# A nanobody against UPF0235 protein FJR47_04130

The target is UPF0235 protein FJR47_04130 from Sulfurimonas: MKARDLECIFYEWDRDVLVLNILGTPAAKRDVIGKVRGNQLKVSVKAQPEGGRATDYMVSFLAKEFGVSASNIEVVYGRESIHKQLRIKAPKKLPKVIEYK

The starting nanobody, numbered sequentially along its chain: QVQLVESGGGLVQAGGSLRLSCTASGRTLSNFAIAWFRQAPGKEREFLATVIWNDGDTYYMDSVKGRFTISRDKGKNTVYLQMDSLKPEDTAVYYCTAYQLGRYGREYWGQGTQVTVSS

Here is the predicted structure of the unmutated complex.
């Protein structure tokens, strides 16, 4: 594992809560958890960027991907921004780039 | 506690250029993402471009790619938005934002600076 992999820390565990830094891309062709870029995980969604609607759509998408209900995802900041921080309580599933704590 | 102050706005003719500055005070921007937004009257805020403070990595919306350049000067704790080939449609209030990427993240907004592009 190279230093570059360690420099891409886009998440942190706070006990059983996953804190996730996201670079959001609304109005995409597909809903997808993409690659890490900087200290953020790129997440694309089809929803249009209107107020917080793209964020609500993204939370629903991520709830399915992490195996939680949408109510277990808190938007810490960025409801109306591409830069978001989420707190995901007790996720049941994780993308490969995230290690269980 | 980060305070963001934008400057460099003003009146410019179409085709012209402006450079906006956003200076942070209170702390360094280590482990922050910094972005520019704009809001035209009667419209929602629009994200334009971002830079990751630590490594300088950038991202641009297609609407401004090729015309706008975001950069930072770590020594001055300042982020810039160089705006070239300006159009009347670029008329808006431009906001600097900062996003803390650590465990207890926070979002900071400047007060905005007016850019008016005359035809």

Every structure and binding effect described here is a computed prediction, not a measurement.

## Charged contacts in CDR2 and CDR3

Does Asp57Ser + Arg103Ala weaken or strengthen the binder's grip? It greatly weakens the predicted grip, leaving no reliable pose. In the starting design, Asp57 forms a salt bridge with the target's Arg37, and Arg103 forms one with the target's Glu12. Losing these charge pairs probably hurts, though their shares cannot be separated. The starting design remains the parent sequence, the one to build on and compare against.

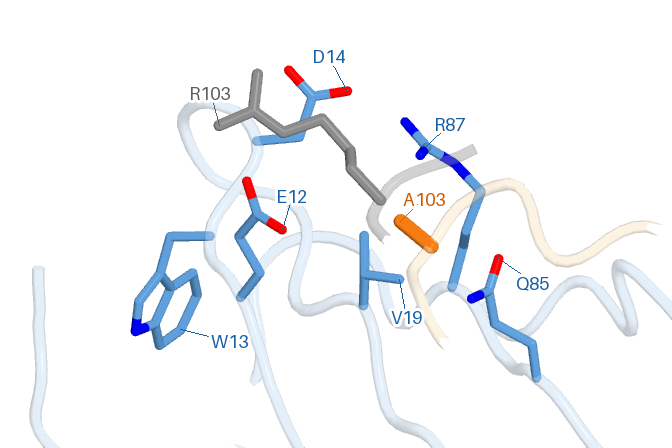
Arg103Ala overlaid on the parent's pose near Glu12, Trp13 and Asp14, with the old side chain gray, the new one orange and target residues blue. In every panel, a dashed line is a polar contact in that particular model; the text follows the consensus of the predictions, so the two can differ.

## CDR1 and the contacts around target Tyr77

True or false: Asn31Ile + Arg106His makes a weaker binder. False, it is predicted to bind more strongly, and becomes the parent sequence. Ile31 gives up a hydrogen bond to the target's Asn39, while position 106 only grazes the target's Tyr77 before and after. The benefit may be indirect: binder residues Phe37, Phe47 and Thr50 gain packing against the target's Glu80, Ser81 and Ile82, respectively.

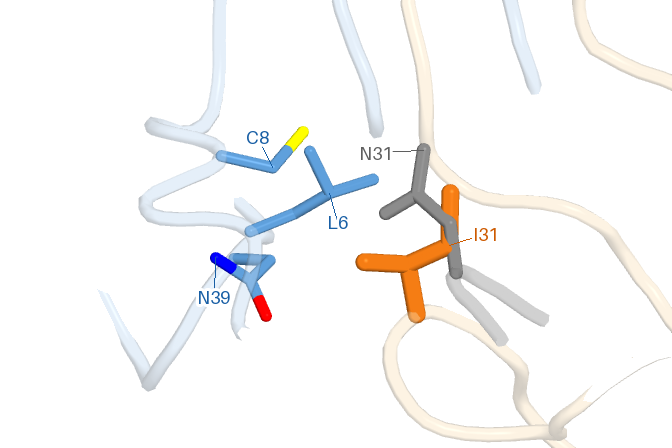
Asn31Ile beside the target's Leu6, Cys8 and Asn39.

How would Leu29Ser + Ser30Gly + His106Lys change engagement with the target? It strengthens modelled engagement, and all three replacements carry forward. Positions 29 and 30 have no lasting target contact either way, and Lys106 still only brushes the target's Tyr77. The binder's Phe32 now rests against the target's Gln40 and His83, but Leu101 and Gly105 lose backbone hydrogen bonds, so the contacts do not clearly explain the gain.

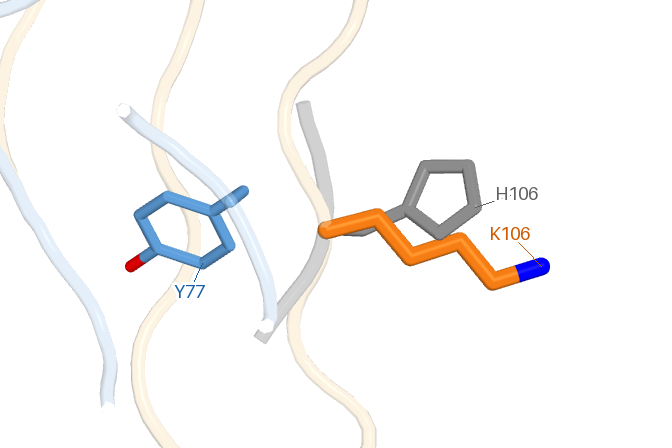
His106Lys next to the target's Tyr77.

Does Phe32Trp + Leu101Asp + Lys106Arg loosen or tighten the hold? The predicted hold is much looser. Trp32 adds packing on the target's Asn39 and a hydrogen bond to its Tyr77, and position 106 stays marginal. Asp101, however, loses leucine's packing against that same Asn39. A charge without a partner may be costly here, although this variant does not isolate it.

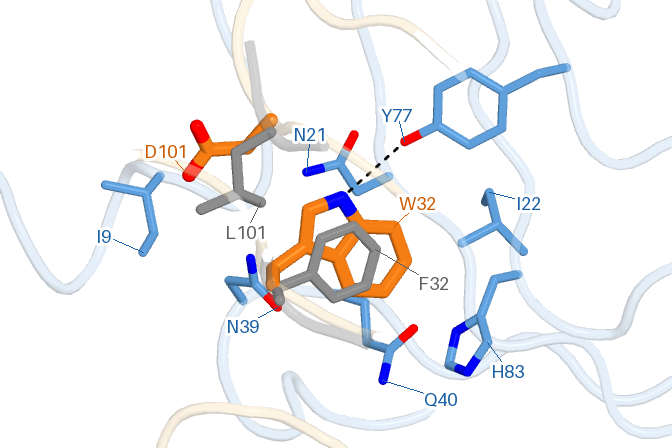
Phe32Trp + Leu101Asp among target residues including Asn21, Asn39, Gln40 and Tyr77.

## CDR2 against target Ile82 and His83

True or false: Tyr59Phe weakens binding. False, predicted binding barely shifts, and the parent sequence keeps Tyr59. Both rings lie against the target's Leu23 and Ile82, which suggests that this greasy patch needs the ring and gains little from the hydroxyl.

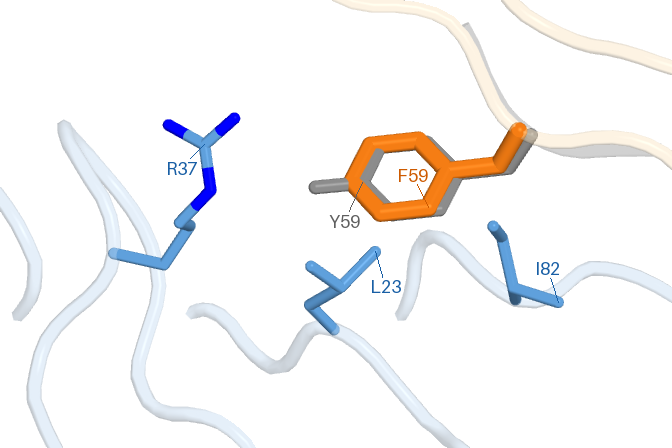
Tyr59Phe with the target's Leu23, Arg37 and Ile82.

What does Thr50Ile do to engagement? It sharply weakens computed engagement, and no dependable pose emerges. Thr50 nestles against the target's Ile82 and His83 and hydrogen-bonds to the histidine. Isoleucine is bulkier and has no hydroxyl, so the site seems to want a small polar side chain.

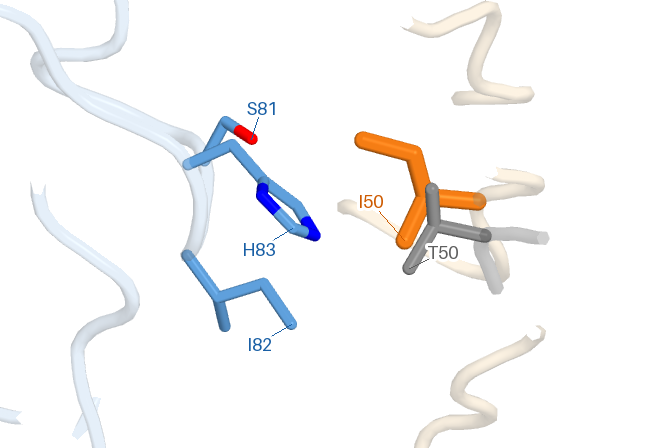
Thr50Ile beside the target's Ser81, Ile82 and His83.

## CDR3 near target Glu74

Does Tyr104Arg weaken or strengthen the grip? It strengthens the predicted grip, and this variant becomes the parent sequence. Tyr104 hydrogen-bonds to the target's Asp14 in the starting design, but has no stable contact by this stage. Arg104 forms a salt bridge with the target's Glu74 and lies along its Arg87, to which the binder's Arg103 gains a backbone hydrogen bond. These additions apparently outweigh having two positive charges close together.

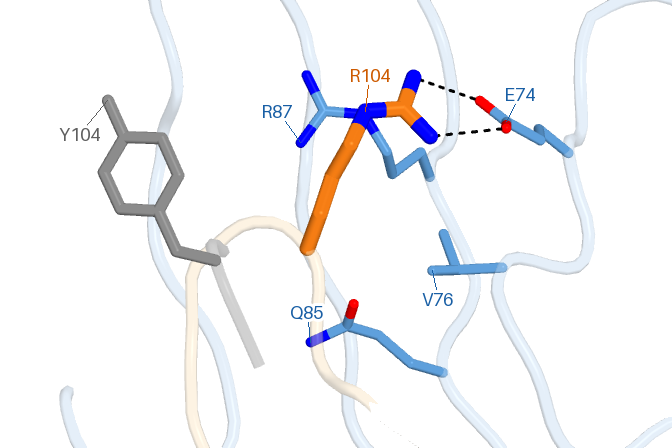
Tyr104Arg with the target's Glu74, Val76, Gln85 and Arg87.

## CDR2 and target Arg37

True or false: Ile52Val + Asp57Glu + Lys106Tyr makes a weaker binder. True, it is predicted to be far weaker, with no trustworthy pose. In the parent sequence, Ile52 and Lys106 only skim the target, whereas Asp57 pairs with its Arg37. Glutamate keeps the charge but may be too long for that pairing, though the other replacements could also be responsible.

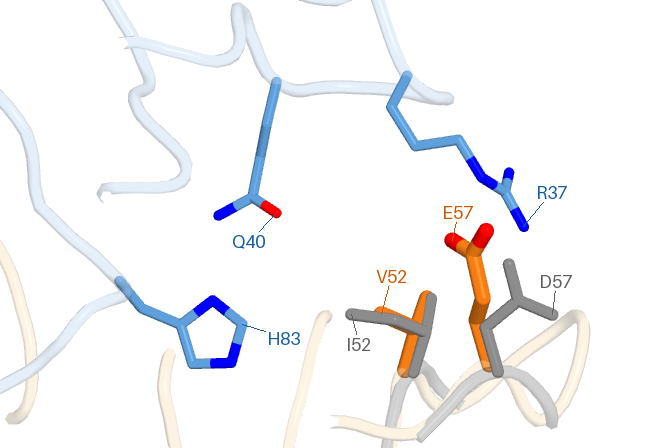
Asp57Glu + Ile52Val overlaid on the parent's pose near the target's Arg37, Gln40 and His83.

How would Thr50Val + Asp57Glu + Arg103His affect engagement? Modelled engagement falls steeply, and the pose becomes uncertain. Valine matches threonine's shape but cannot hydrogen-bond to the target's His83, and Asp57 is lengthened again. Histidine, short and mostly neutral, is a poor substitute for Arg103, which now bridges to the target's Glu12 and Asp14. Any of the three could contribute.

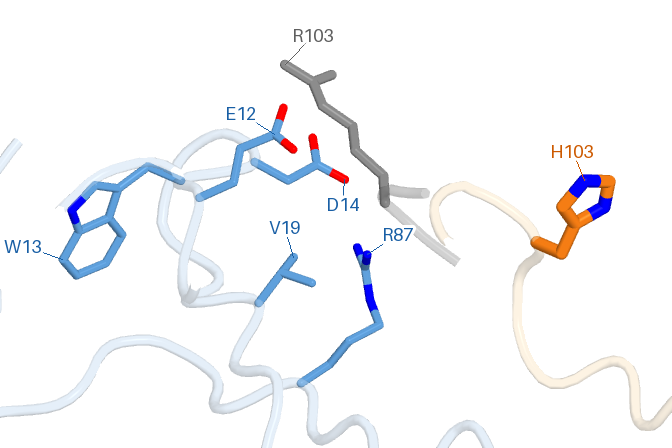
Arg103His overlaid on the parent's pose near the target's Glu12, Asp14 and Arg87.

## Binder position 32 and the CDR3 loop

Does Phe32Arg + Asp55Tyr + Gly105Asn loosen or tighten the hold? It loosens the predicted hold drastically, leaving no credible pose. In the parent sequence, Phe32 sits against the target's Asn39 and Gln40, Asp55 makes another salt bridge to its Arg37, and Gly105 hydrogen-bonds through the backbone to its Gln85. Removing an acid while adding a positive charge near that arginine is one plausible cause.

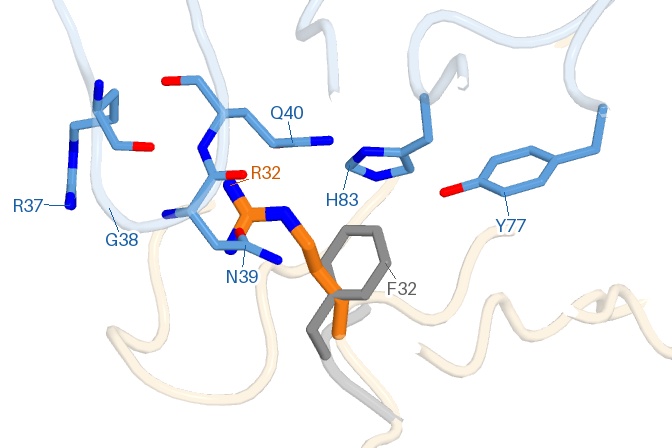
Phe32Arg overlaid on the parent's pose near the target's Arg37, Asn39 and Gln40.

True or false: Phe32Leu weakens binding. False, computed binding is about the same, and Phe32 stays. Leucine keeps the contact with the target's Gln40 and lets go of its Asn39, so an aromatic ring appears optional here.

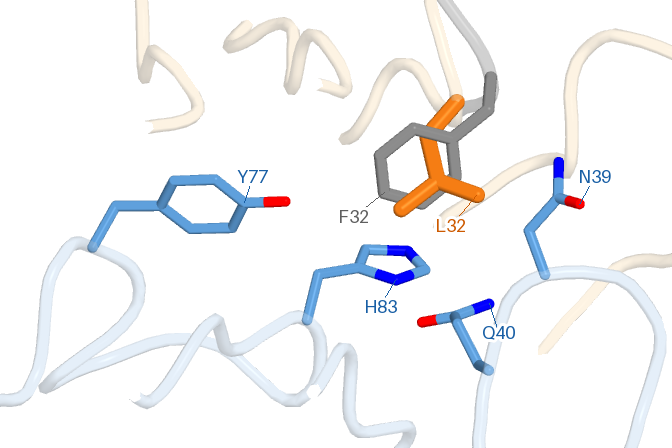
Phe32Leu with the target's Asn39, Gln40, Tyr77 and His83.

How does Phe32Gln + Arg103Ile change engagement? It weakens predicted engagement, even though Gln32 hydrogen-bonds to the target's Asn39 and Gln40. Ile103 still touches the target's Glu12 and Asp14 but cannot form salt bridges with them. The binder's Arg45 and Arg104 also lose their bridges to the target's Glu80 and Glu74. The lost charge pairs are a likely explanation.

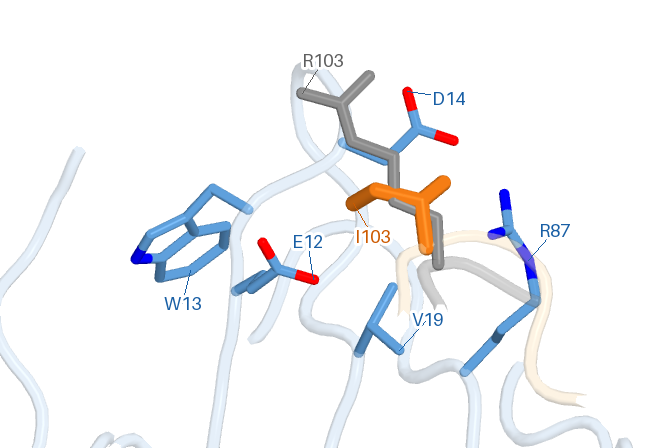
Arg103Ile with the target's Glu12, Asp14 and Arg87.

Does Phe32Ser + Thr50His + Gly105His weaken or strengthen the grip? The modelled grip is much weaker, with no reliable pose. Serine offers little surface to the target's Asn39 and Gln40. The histidines put rings where small residues meet the target's His83 and Gln85, so crowding may add to the loss.

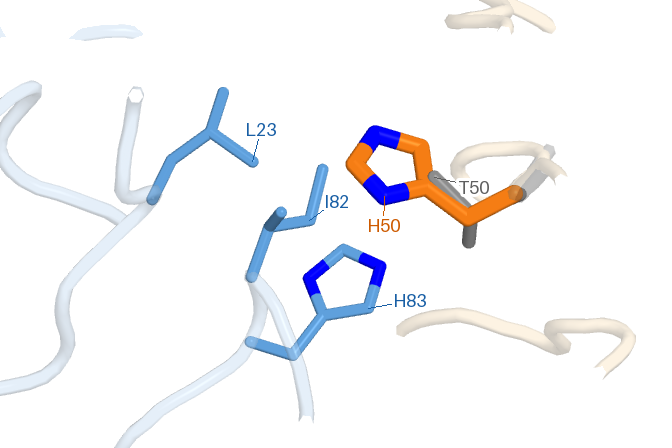
Thr50His overlaid on the parent's pose near the target's Leu23, Ile82 and His83.

True or false: Phe32Tyr + Thr50Ser + Gly105Arg makes a weaker binder. True, it is predicted to be far weaker. Tyr32 keeps its packing and adds a hydrogen bond to the target's Tyr77. Ser50 retains the bond to the target's His83 but loses contact with Ile82. Arg105 trades glycine's bond to the target's Gln85 for one to the Val76 backbone, and the binder's Arg104 loses its salt bridge. The loop may have shifted, but no single replacement can be blamed.

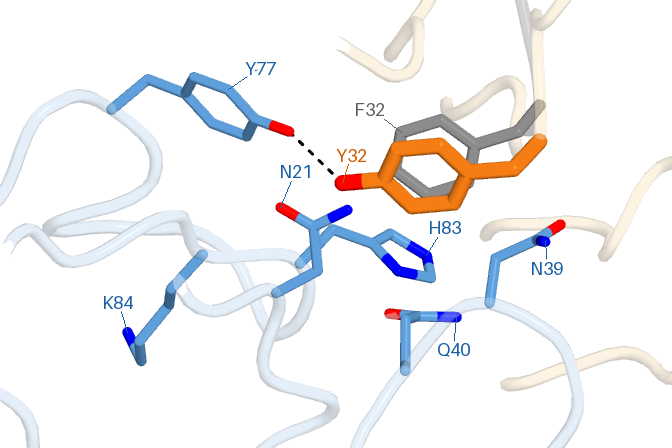
Phe32Tyr with the target's Asn39, Gln40, Tyr77 and His83.

What does Phe32Gln + Gly105Tyr do to engagement? Computed engagement drops sharply, and no convincing pose remains. Gln32 is compatible with a bound pose in an earlier variant, which casts suspicion on Tyr105. Its ring may leave the backbone unable to reach the target's Gln85.

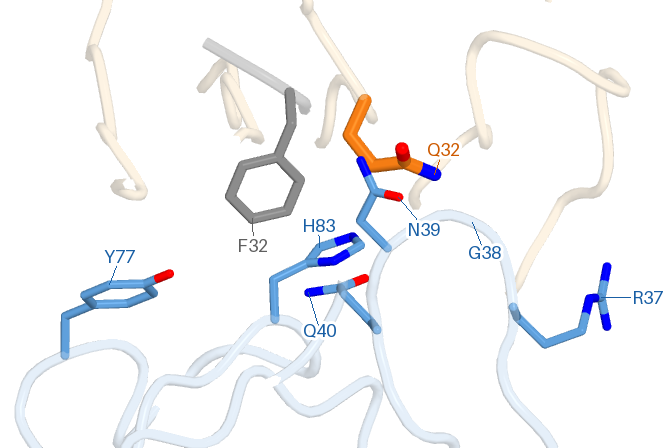
Phe32Gln near the target's Asn39, Gln40 and Tyr77.

Does Arg104Leu loosen or tighten the hold? It loosens the predicted hold, so Arg104 stays. Leucine only grazes the target's Gln85, losing both the salt bridge to its Glu74 and the packing against its Arg87. The binder's Arg103 also loses its backbone bond to that arginine. As with tyrosine, an uncharged side chain seems unable to exploit this spot.

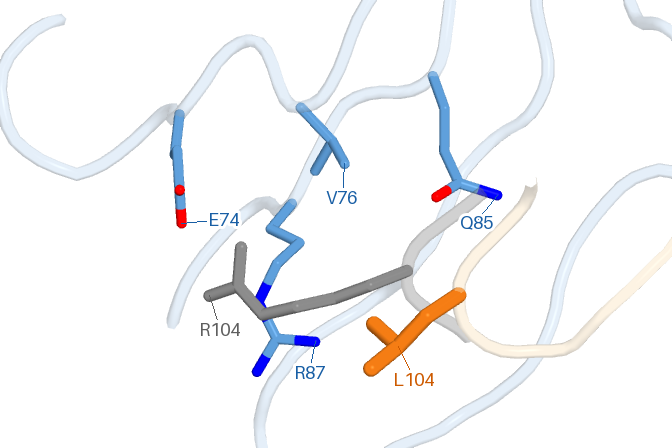
Arg104Leu with the target's Glu74, Val76, Gln85 and Arg87.

## The whole interface

The best design is the Tyr104Arg variant, which also carries Leu29Ser + Ser30Gly + Asn31Ile + Arg106Lys and is predicted to bind far better than the start.

Its sequence is: QVQLVESGGGLVQAGGSLRLSCTASGRTSGIFAIAWFRQAPGKEREFLATVIWNDGDTYYMDSVKGRFTISRDKGKNTVYLQMDSLKPEDTAVYYCTAYQLGRRGKEYWGQGTQVTVSS

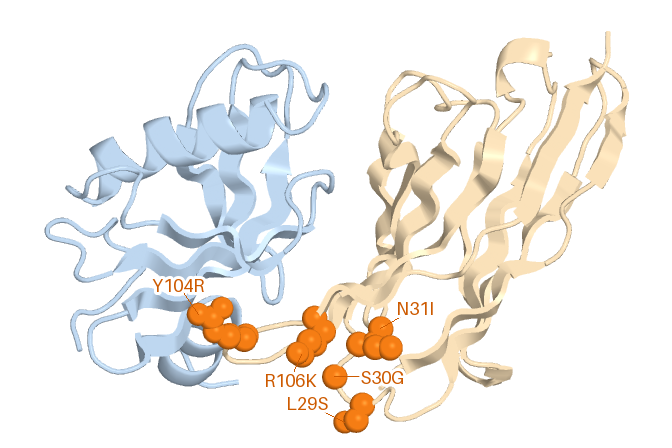
The final complex, with the target pale blue, the binder pale orange and side chains that differ from the start as orange spheres.

The predictions favor complementary charges around a closely packed core. On the binder, Arg104 pairs with the target's Glu74, Arg103 with Glu12 and Asp14, Arg45 with Glu80, and Asp55 and Asp57 with Arg37. Of these, only position 104 is tested alone.

In the core, the predictions favor the small, hydrogen-bonding Thr50 against the target's Ile82 and His83. The binder's Ala33, Phe37, Phe47 and Tyr99, never varied, pack around the same stretch and the nearby Tyr77. Binder position 59 accepts tyrosine or phenylalanine, and position 32 accepts phenylalanine or leucine.

The changes to avoid are a bulky nonpolar residue at binder position 50 and loss of the positive charge at 104. On the weaker evidence of combined replacements, the predictions also favor leaving Asp55, Asp57, Leu101 and Arg103 intact, and keeping Gly105, whose backbone meets the target's Gln85, free of a side chain.